Nanobody recognition of ribonuclease P protein component 2

A histidine, the only one in the chain, marks the site on ribonuclease P protein component 2 from Methanosarcinales. It sits on a strand near a helix that mixes hydrophobic and charged side chains and leads into a leucine-rich C-terminal tail.

Target sequence: MKILPPTLREKKRYLTVEIMKDGRINRDRFLRALQDSIKDLFGDVGLSETGLRLLHFDGTRAVVRCTPKMVWAVRAGIATITQIDGVKVSVRVIGIGGTVRSVMEKYVETGSENMSLQLLK

Starting nanobody: QLQLVESGGGLVQAGGSLRLSCTASGSADRMGWFRQGPGKEREFVASIYPKFGKIYYVDSVKGRFTISRDNAKNTLYLQMNSLKSEDTAVYYCAAVTYTDDSYTTHWGKGTRVTVSS

A model of the two together, with the target as the first chain:
């Protein structure tokens, strides 16, 4: 067995999604809907291979982490979400980056409301 | 561990001015001011991105409050002019720091501002 040095650690990708909705959706419901969407398309193994993690959720924006090779699968899962717990939604990827900082700075932190939501969570 | 220490609060007459300071123990990716008035929830006041100098204000303070930063001293300022009784609150300094895959929010203990009529 070979232990990888820190400089060879597996890279990650961070996708920023925009959530357009006519109602309220909480963090756990969004995460479950995304996991279920990916599982429905690619099975439990496919979901596991994404390394999916929800890193930020403020109701209108979310940031999810996945492996670089599975970005396409996460994008597909996002594109097929049309409702969450009966609330109609439109969910789309608005940015992709290599760090949380870059995607937050570019796609989430655009005004006073985003600073407020980030700090109140 | 980033630490934030506020100062500059006090009692002031309506129409007066105060300058709040917040000294951070290190660099932060965003900094801002929040306030909590009597019987109210904590609300956003102003923020600055130290790296880009981008500044945001809540509408109720635009033109009266000015946020600024001294990067060399890691100190955030809030110049509050034309103070009104509704500005009475505990003012909190807040900061965000990023890692590759997370962020951390840091809060100061707050400094009280009382505006008397």
């Amino acid at each position: 067995m070979k232990i990888l040095p820190p400089t060879l650690r597996e890279k990650k990708r961070y996708l920023t999604v925009e959530i357009m909705k006519d109602g309220r959706i909480n963090r756990d419901r969004f995460l479950r809907a995304l996991q279920d969407s990916i599982k429905d398309l690619f099975g439990d193994v496919g979901l596991s291979e994404t390394g999916l993690r929800l890193l930020h959720f403020d109701g209108t924006r979310a940031v999810v982490r996945c492996t670089p090779k599975m970005v396409w699968a996460v994008r597909a899962g996002i594109a097929t979400i049309t409702q969450i717990d009966g609330v109609k939604v439109s969910v789309r990827v608005i940015g992709i980056g290599g760090t949380v900082r870059s995607v937050m700075e570019k796609y989430v932190e655009t005004g006073s409301e985003n600073m407020s939501l980030q700090l109140l969570k | 561990q980033l630490q934030l220490v506020e100062s500059g609060g006090g009692l002031v007459q309506a129409g007066g001015s105060l300058r709040l300071s917040c000294t951070a123990s290190g660099s932060a990716d965003r900094m801002g001011w929040f306030r909590q008035g009597p019987g109210k929830e904590r609300e956003f006041v102003a923020s600055i991105y130290p790296k880009f100098g981008k500044i945001y204000y809540v509408d109720s303070v635009k033109g009266r409050f000015t946020i600024s930063r001294d990067n060399a001293k890691n100190t955030l300022y809030l110049q509050m002019n034309s103070l009104k009784s509704e500005d009475t609150a505990v003012y909190y300094c807040a900061a965000v720091t990023y890692t590759d895959d997370s962020y951390t929010t840091h809060w100061g203990k707050g400094t009280r501002v009382t505006v008397s009529s």

All structures and outcomes here are computed predictions, plausible but untested by experiment. Numbering is sequential along each chain and follows no antibody scheme. Residues marked "target" belong to the target, and all others to the nanobody. Each mutant is made from and compared with the baseline, the best design so far.

Mutant 1. R30K, Y56W and T99V alter the starting design. Arg30 forms a salt bridge with target Glu109, Tyr56 lies against target Thr110 and Ser112, and Thr99 grazes the target helix. The mutant ranks lower. It has no reliable pose, so the loss cannot be traced to particular contacts.

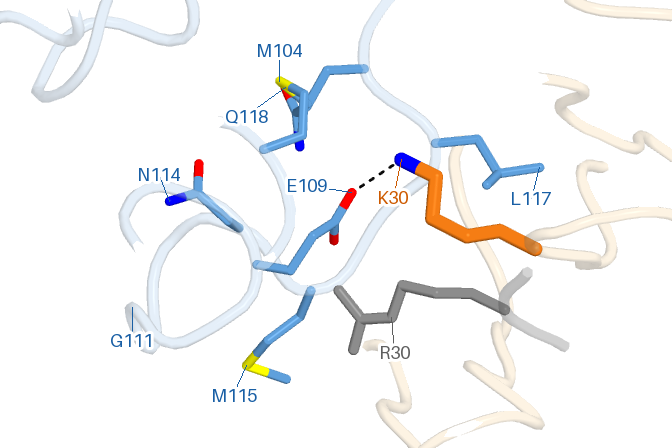
R30K near target Glu109 and Met115, with the old side chain gray, the new one orange and target residues blue. These views use one predicted model apiece and draw its polar contacts as dashes; the text follows the consensus of the predictions, so the two can differ.

Mutant 2. D29E, Y56A and Y98E come together. Asp29 pairs with target Arg101, Tyr56 meets the target tail, and Tyr98 contacts target Arg101 and Met104 while hydrogen-bonding to target Glu109. Predicted affinity falls sharply, and the nanobody cannot be placed with confidence. Removing two rings and adding a carboxylate near target glutamates may both contribute.

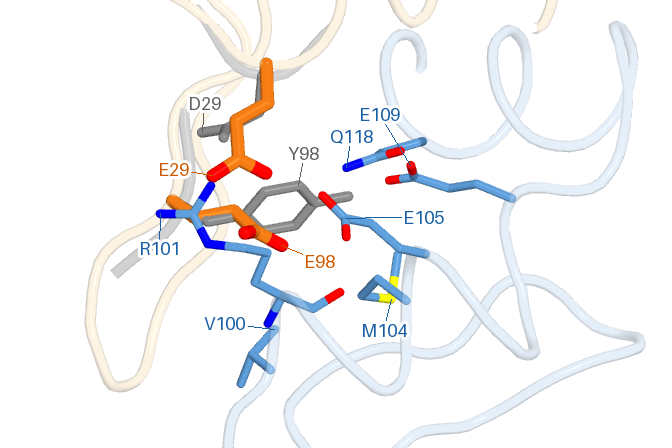
Y98E and D29E laid onto the earlier pose, with target Arg101, Met104, Glu105 and Glu109.

Mutant 3. A95I enlarges an alanine just before the third binding loop, where it has no steady target contact. The substitution is predicted to strengthen binding and enters the baseline. Ile95 also lacks steady contact, but the pose shifts. Arg30 leaves target Glu109 and Met115 to hydrogen-bond with target His56, Glu43 pairs with target Arg24, and Glu41 nears the like-charged target Asp28. The benefit is presumably indirect.

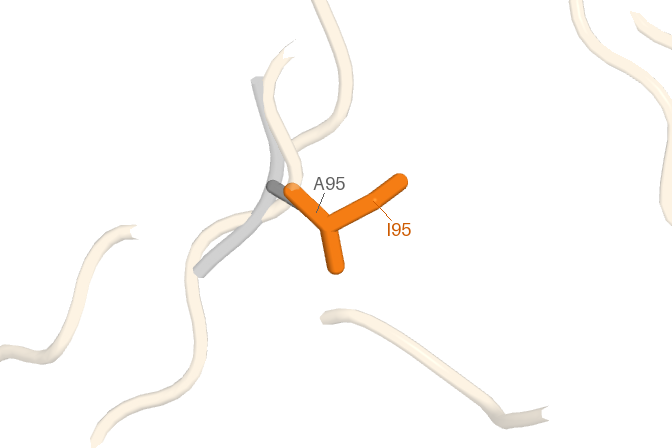
A95I, with the old binder laid onto the new pose and no target residue close enough to draw.

Mutant 4. Y49F removes the hydroxyl from a ring resting against target Met104, Val108 and Glu109. Predicted affinity falls. Phe49 keeps target Glu109 but trades the other two for target Met115. The hydroxyl may help position the ring, although no hydrogen bond accounts for this.

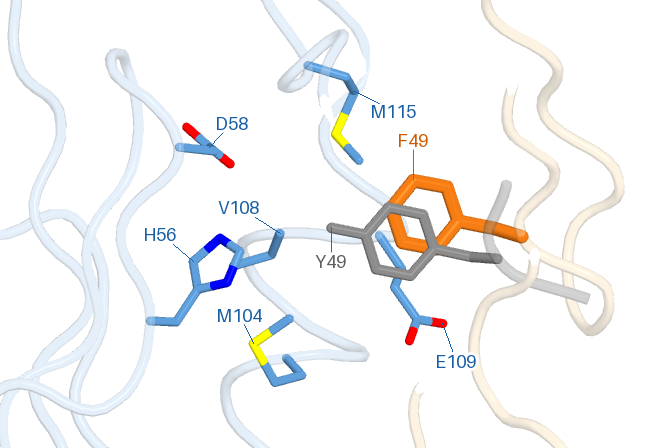
Y49F with target Met104, Val108, Glu109 and Met115.

Mutant 5. R30Q, F52R and T99G span the binding loops. Arg30 hydrogen-bonds to target His56, Phe52 contacts target Glu105, Glu109 and Thr110, and Thr99 shares a backbone hydrogen bond with target Arg101. The mutant ranks higher and becomes the baseline. In a shifted pose, Gln30 meets target Leu117, Arg52 stays by target Glu109, Gly99 keeps the backbone bond, and Asp101 engages target Tyr14 and Arg65. Arginine plausibly suits the acidic surroundings, but no substitution is isolated.

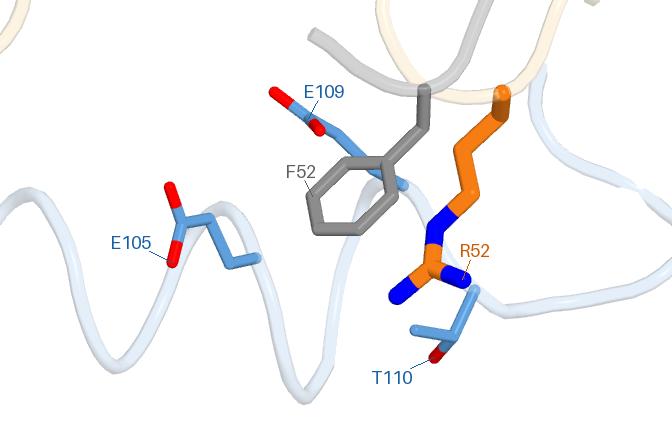
F52R with target Glu105, Glu109 and Thr110.

Mutant 6. The substitutions are D29N, Q30R and V96L. Asp29 forms a salt bridge with target Arg101, while Gln30 and Val96 touch target Leu117. The combination is expected to reduce affinity. Asn29 loses steady contact, Arg30 only brushes the tail, and Leu96 moves to target Leu119. Neutralizing Asp29 may be costly, even though Asp100 now pairs with target Arg101.

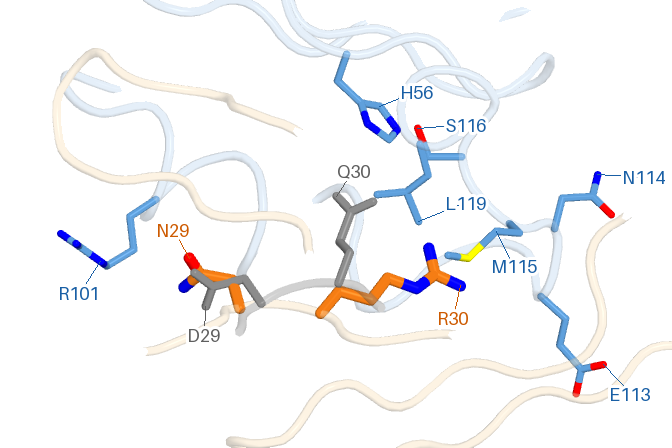
Q30R and D29N with target Arg101, Asn114, Ser116 and Leu119.

Mutant 7. D29I, Y49R and A94V replace, respectively, the partner of target Arg101, a ring against target Glu109 and an alanine without steady contact. This mutant ranks far lower, and its placement is uncertain. Isoleucine cannot form the salt bridge, which is one possible cause among three changes.

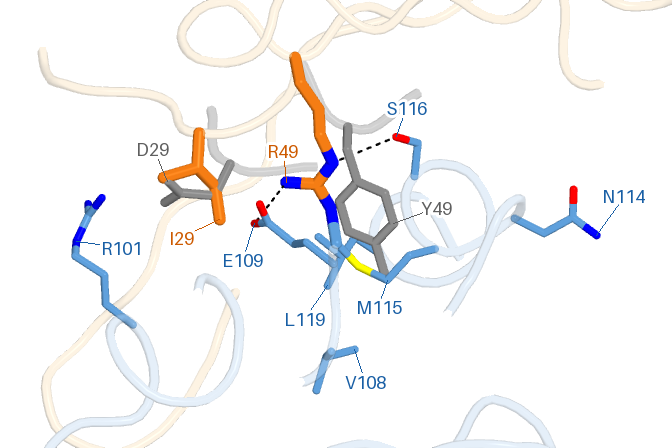
Y49R and D29I with target Arg101, Val108 and Glu109.

Mutant 8. T105D adds a negative charge where threonine makes no lasting target contact. Predicted affinity is essentially unchanged, and the baseline keeps Thr105. The aspartate finds no partner either, which probably explains the indifference.

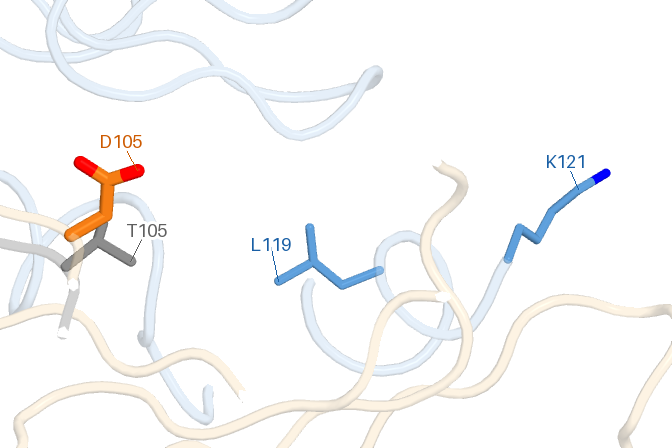
T105D with target Leu119 and Lys121.

Mutant 9. Y56G and I95A are combined with T105D. Tyr56 now lies against target Met115 and Ser116, whereas Ile95 and Thr105 have no steady contacts. Predicted affinity rises sharply, and all three substitutions are carried forward. Gly56 and Asp105 only skim the tail, but Val96 gains target Leu119, Trp107 gains target Lys121, and Lys54 hydrogen-bonds to the backbone of target Val108. Asp101 loses its bonds to target Tyr14 and Arg65. Removing the ring may let the tail settle against the framework, although the credit cannot be divided.

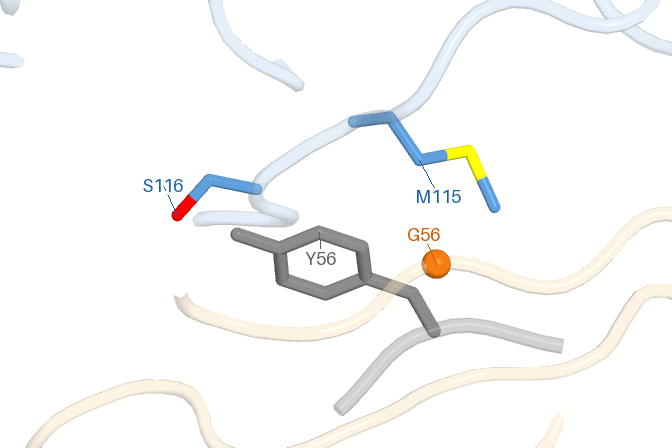
Y56G with target Met115 and Ser116.

Mutant 10. Q30R, G99T and D105T restore three starting residues. Gln30 and Asp105 touch the target lightly, and Gly99 bonds to the backbone of target Arg101. The reversal is predicted to weaken binding greatly. Arg30 reaches target Leu117, but Thr99 lacks the backbone bond, and the new tail contacts of Val96 and Trp107 disappear. Threonine makes that bond in an earlier baseline, so its effect probably depends on context.

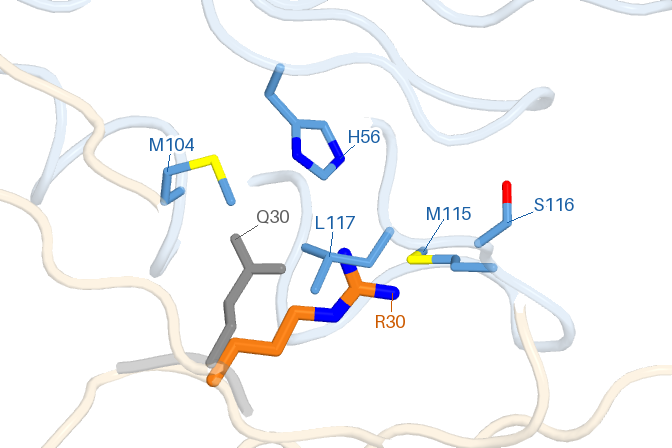
Q30R with target His56, Met104 and Leu117.

Mutant 11. R52Y, G99D and Y103L change three contacting residues. Arg52 pairs with target Glu109, Gly99 bonds to target Arg101, and Tyr103 nestles among target Leu55, His56, Val100 and Met104, hydrogen-bonding to the histidine. Predicted affinity falls steeply. Tyr52 stays in contact without a salt bridge, Asp99 loses the backbone bond, and Leu103 retains the hydrophobic neighbors but not target His56. Packing alone apparently cannot replace these polar interactions.

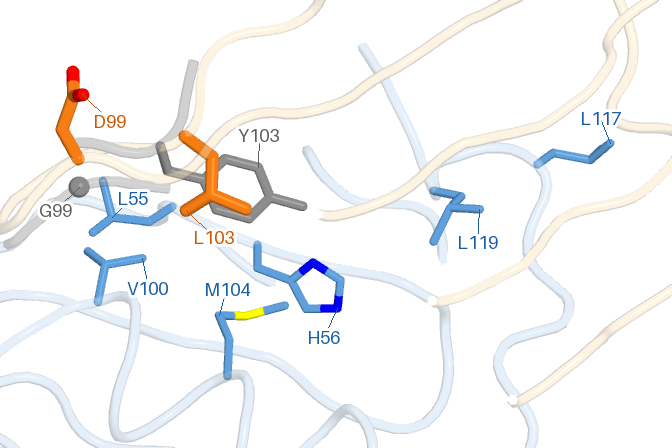
Y103L and G99D with target Leu55, His56, Val100 and Met104.

Mutant 12. S47F, Y98M and Y103E affect a serine grazing target Met115 and Leu117 and both tyrosines that contact target Val100 and Met104. The mutant ranks far lower and adopts a different pose. Phe47 meets target Met104 and Val108, Met98 has no steady contact, and Glu103 pairs with target Arg101. Loss of both rings probably unseats the loop from its hydrophobic patch.

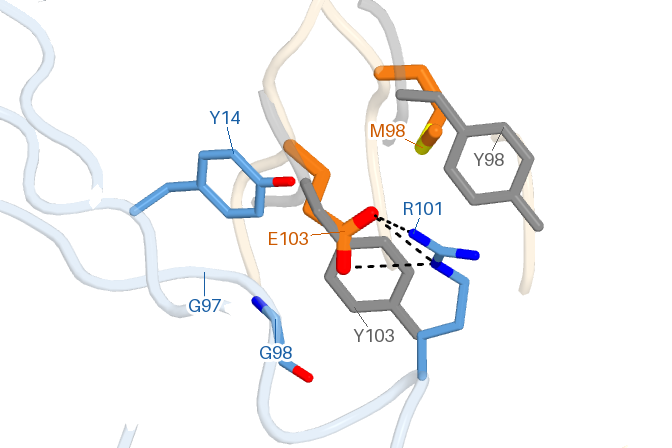
Y103E and Y98M, with the old binder laid onto the new pose, near target Tyr14, Gly98 and Arg101.

Mutant 13. G56I puts a branched side chain where glycine just reaches target Met115. The substitution is expected to reduce affinity. Ile56 contacts target Glu113 and Asn114, but the pose shifts: Phe34 and Val96 lose target Leu119, and Phe44 loses target Ser116. Bulk here seems to pry the tail from the framework.

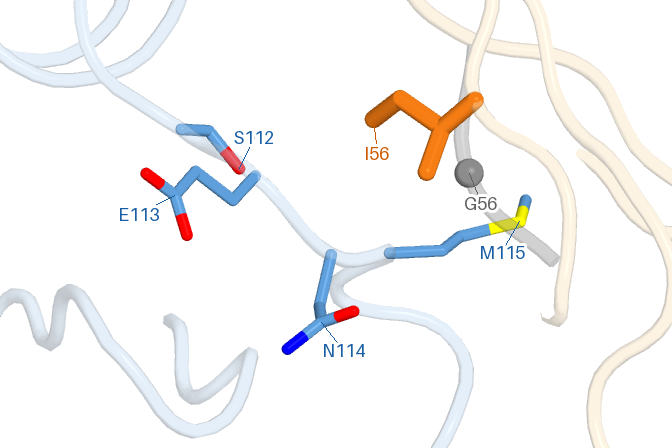
G56I with target Glu113, Asn114 and Met115.

Mutant 14. I55F, D100L and Y103F are made together. Ile55 brushes the tail, Asp100 shares a backbone bond with target Val100, and Tyr103 hydrogen-bonds to target His56. A large fall in predicted affinity follows. Phe55 meets target Glu113, Leu100 turns to target Arg9, and Phe103 keeps its neighbors without the hydrogen bond. Residues 98 to 100 all lose their backbone bonds to the helix, a likely part of the cost.

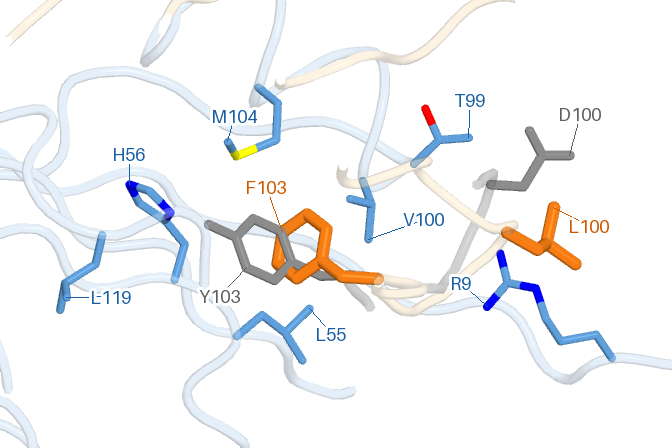
Y103F and D100L with target Arg9, His56, Thr99 and Val100.

Mutant 15. K51D and S102I now accompany Y103F. Lys51 forms a salt bridge with target Glu105, Ser102 grazes target Val100, and Tyr103 bonds to target His56. The set is predicted to weaken binding markedly. Asp51 and Ile102 make no steady contact, Phe103 again lacks the hydrogen bond, and a shifted pose costs Phe34 and Phe44 tail contacts. Charge reversal beside the helix glutamates and the missing hydroxyl are both plausible causes.

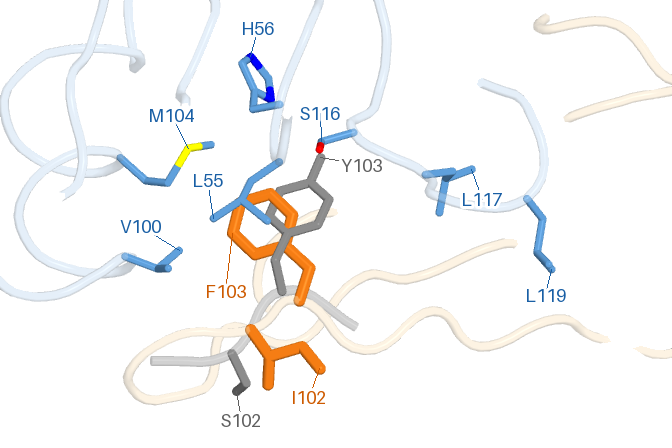
Y103F and S102I with target Leu55, His56, Val100 and Met104.

Mutant 16. G56H introduces a polar ring at the glycine that skims target Met115. The mutant ranks lower. The new histidine only grazes target Glu113, and as the pose shifts, Phe34 loses target Leu119 and Phe44 loses target Ser116 and Leu117. The resemblance to G56I suggests that size matters more here than polarity.

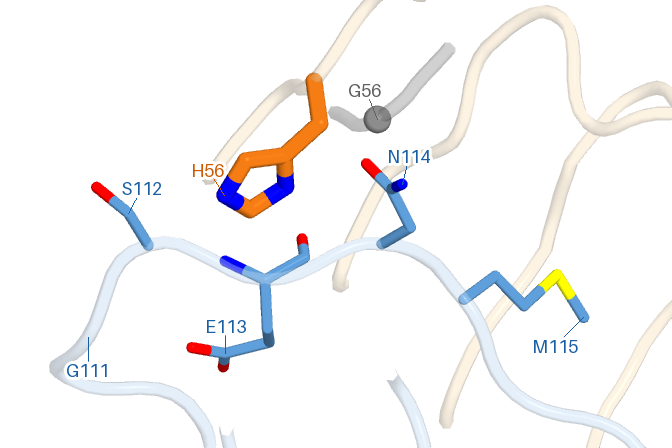
G56H with target Ser112, Glu113 and Met115.

Mutant 17. S47A, Y98F and S102T are conservative substitutions. Both serines touch the target lightly, while Tyr98 lies along the helix and hydrogen-bonds to target Glu109. Predicted affinity falls sharply. Ala47 and Thr102 keep their light contacts, and Phe98 retains all but the bond to target Glu109. Elsewhere, Lys54 loses its bond to target Val108 and Trp107 leaves target Lys121. The tyrosine hydroxyl is the leading suspect, though it is not tested alone.

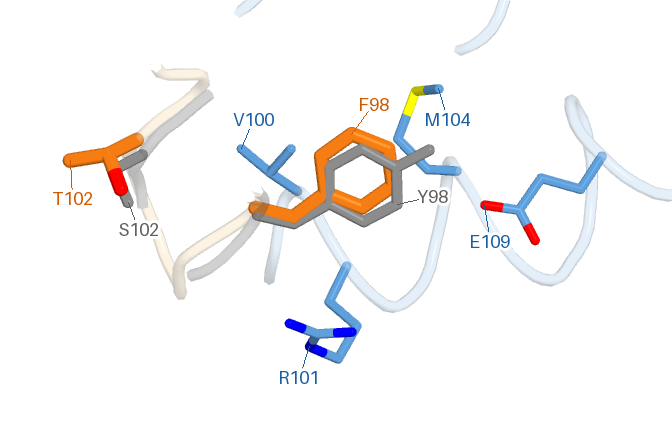
Y98F and S102T with target Val100, Arg101, Met104 and Glu109.

Mutant 18. Y49M, Y98K and S102M introduce long, flexible side chains. Tyr49 rests against target Glu109 and Met115, Tyr98 spans the helix, and Ser102 brushes target Val100. The changes are expected to reduce affinity greatly. No dependable pose emerges, so blaming the two lost rings remains an inference.

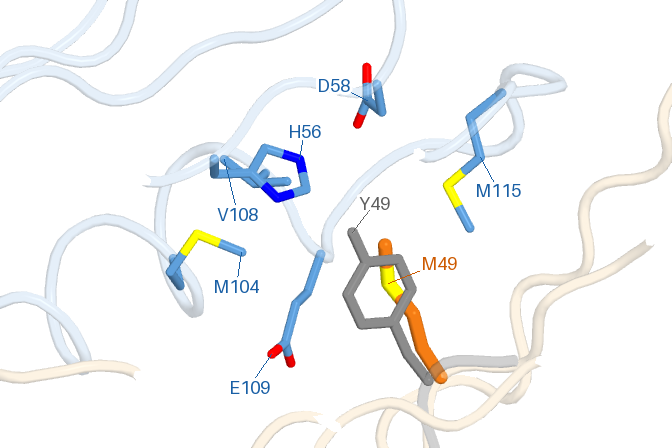
Y49M laid onto the earlier pose, with target Val108, Glu109 and Met115.

The best design overall is mutant 9, which ranks far higher than the start and has a confidently predicted interface. It carries R30Q, F52R, Y56G, T99G and T105D, with position 95 back to alanine.

Final sequence: QLQLVESGGGLVQAGGSLRLSCTASGSADQMGWFRQGPGKEREFVASIYPKRGKIGYVDSVKGRFTISRDNAKNTLYLQMNSLKSEDTAVYYCAAVTYGDDSYTDHWGKGTRVTVSS

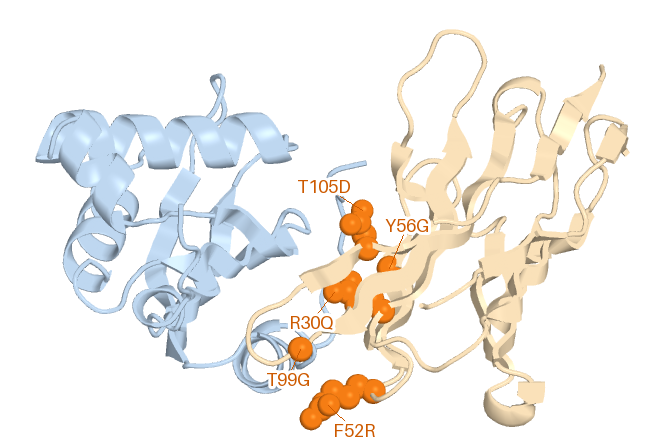
The final complex, with the target pale blue, the binder pale orange and side chains that differ from the start as orange spheres.

For this target, the predictions favor two tyrosines in the third binding loop, each using both ring and hydroxyl: Tyr103 at target His56 and its hydrophobic neighbors, and Tyr98 along the helix to target Glu109. The backbone of Tyr98, Gly99 and Asp100 fastens to target Val100 and Arg101. Complementary charges surround this core, with Asp29 facing target Arg101, and Lys51 and Arg52 facing target Glu105 and Glu109. These preferences rest on contacts and combined substitutions, whereas single substitutions support tyrosine over phenylalanine at 49 and glycine over isoleucine or histidine at 56.

The predictions also favor leaving room for the target tail to lie across the hydrophobic side chains of Phe34, Phe44, Val96 and Trp107. They disfavor bulk at 56, along with combinations that strip the tyrosine hydroxyls, break the salt bridges to the helix or disturb the loop's backbone bonds.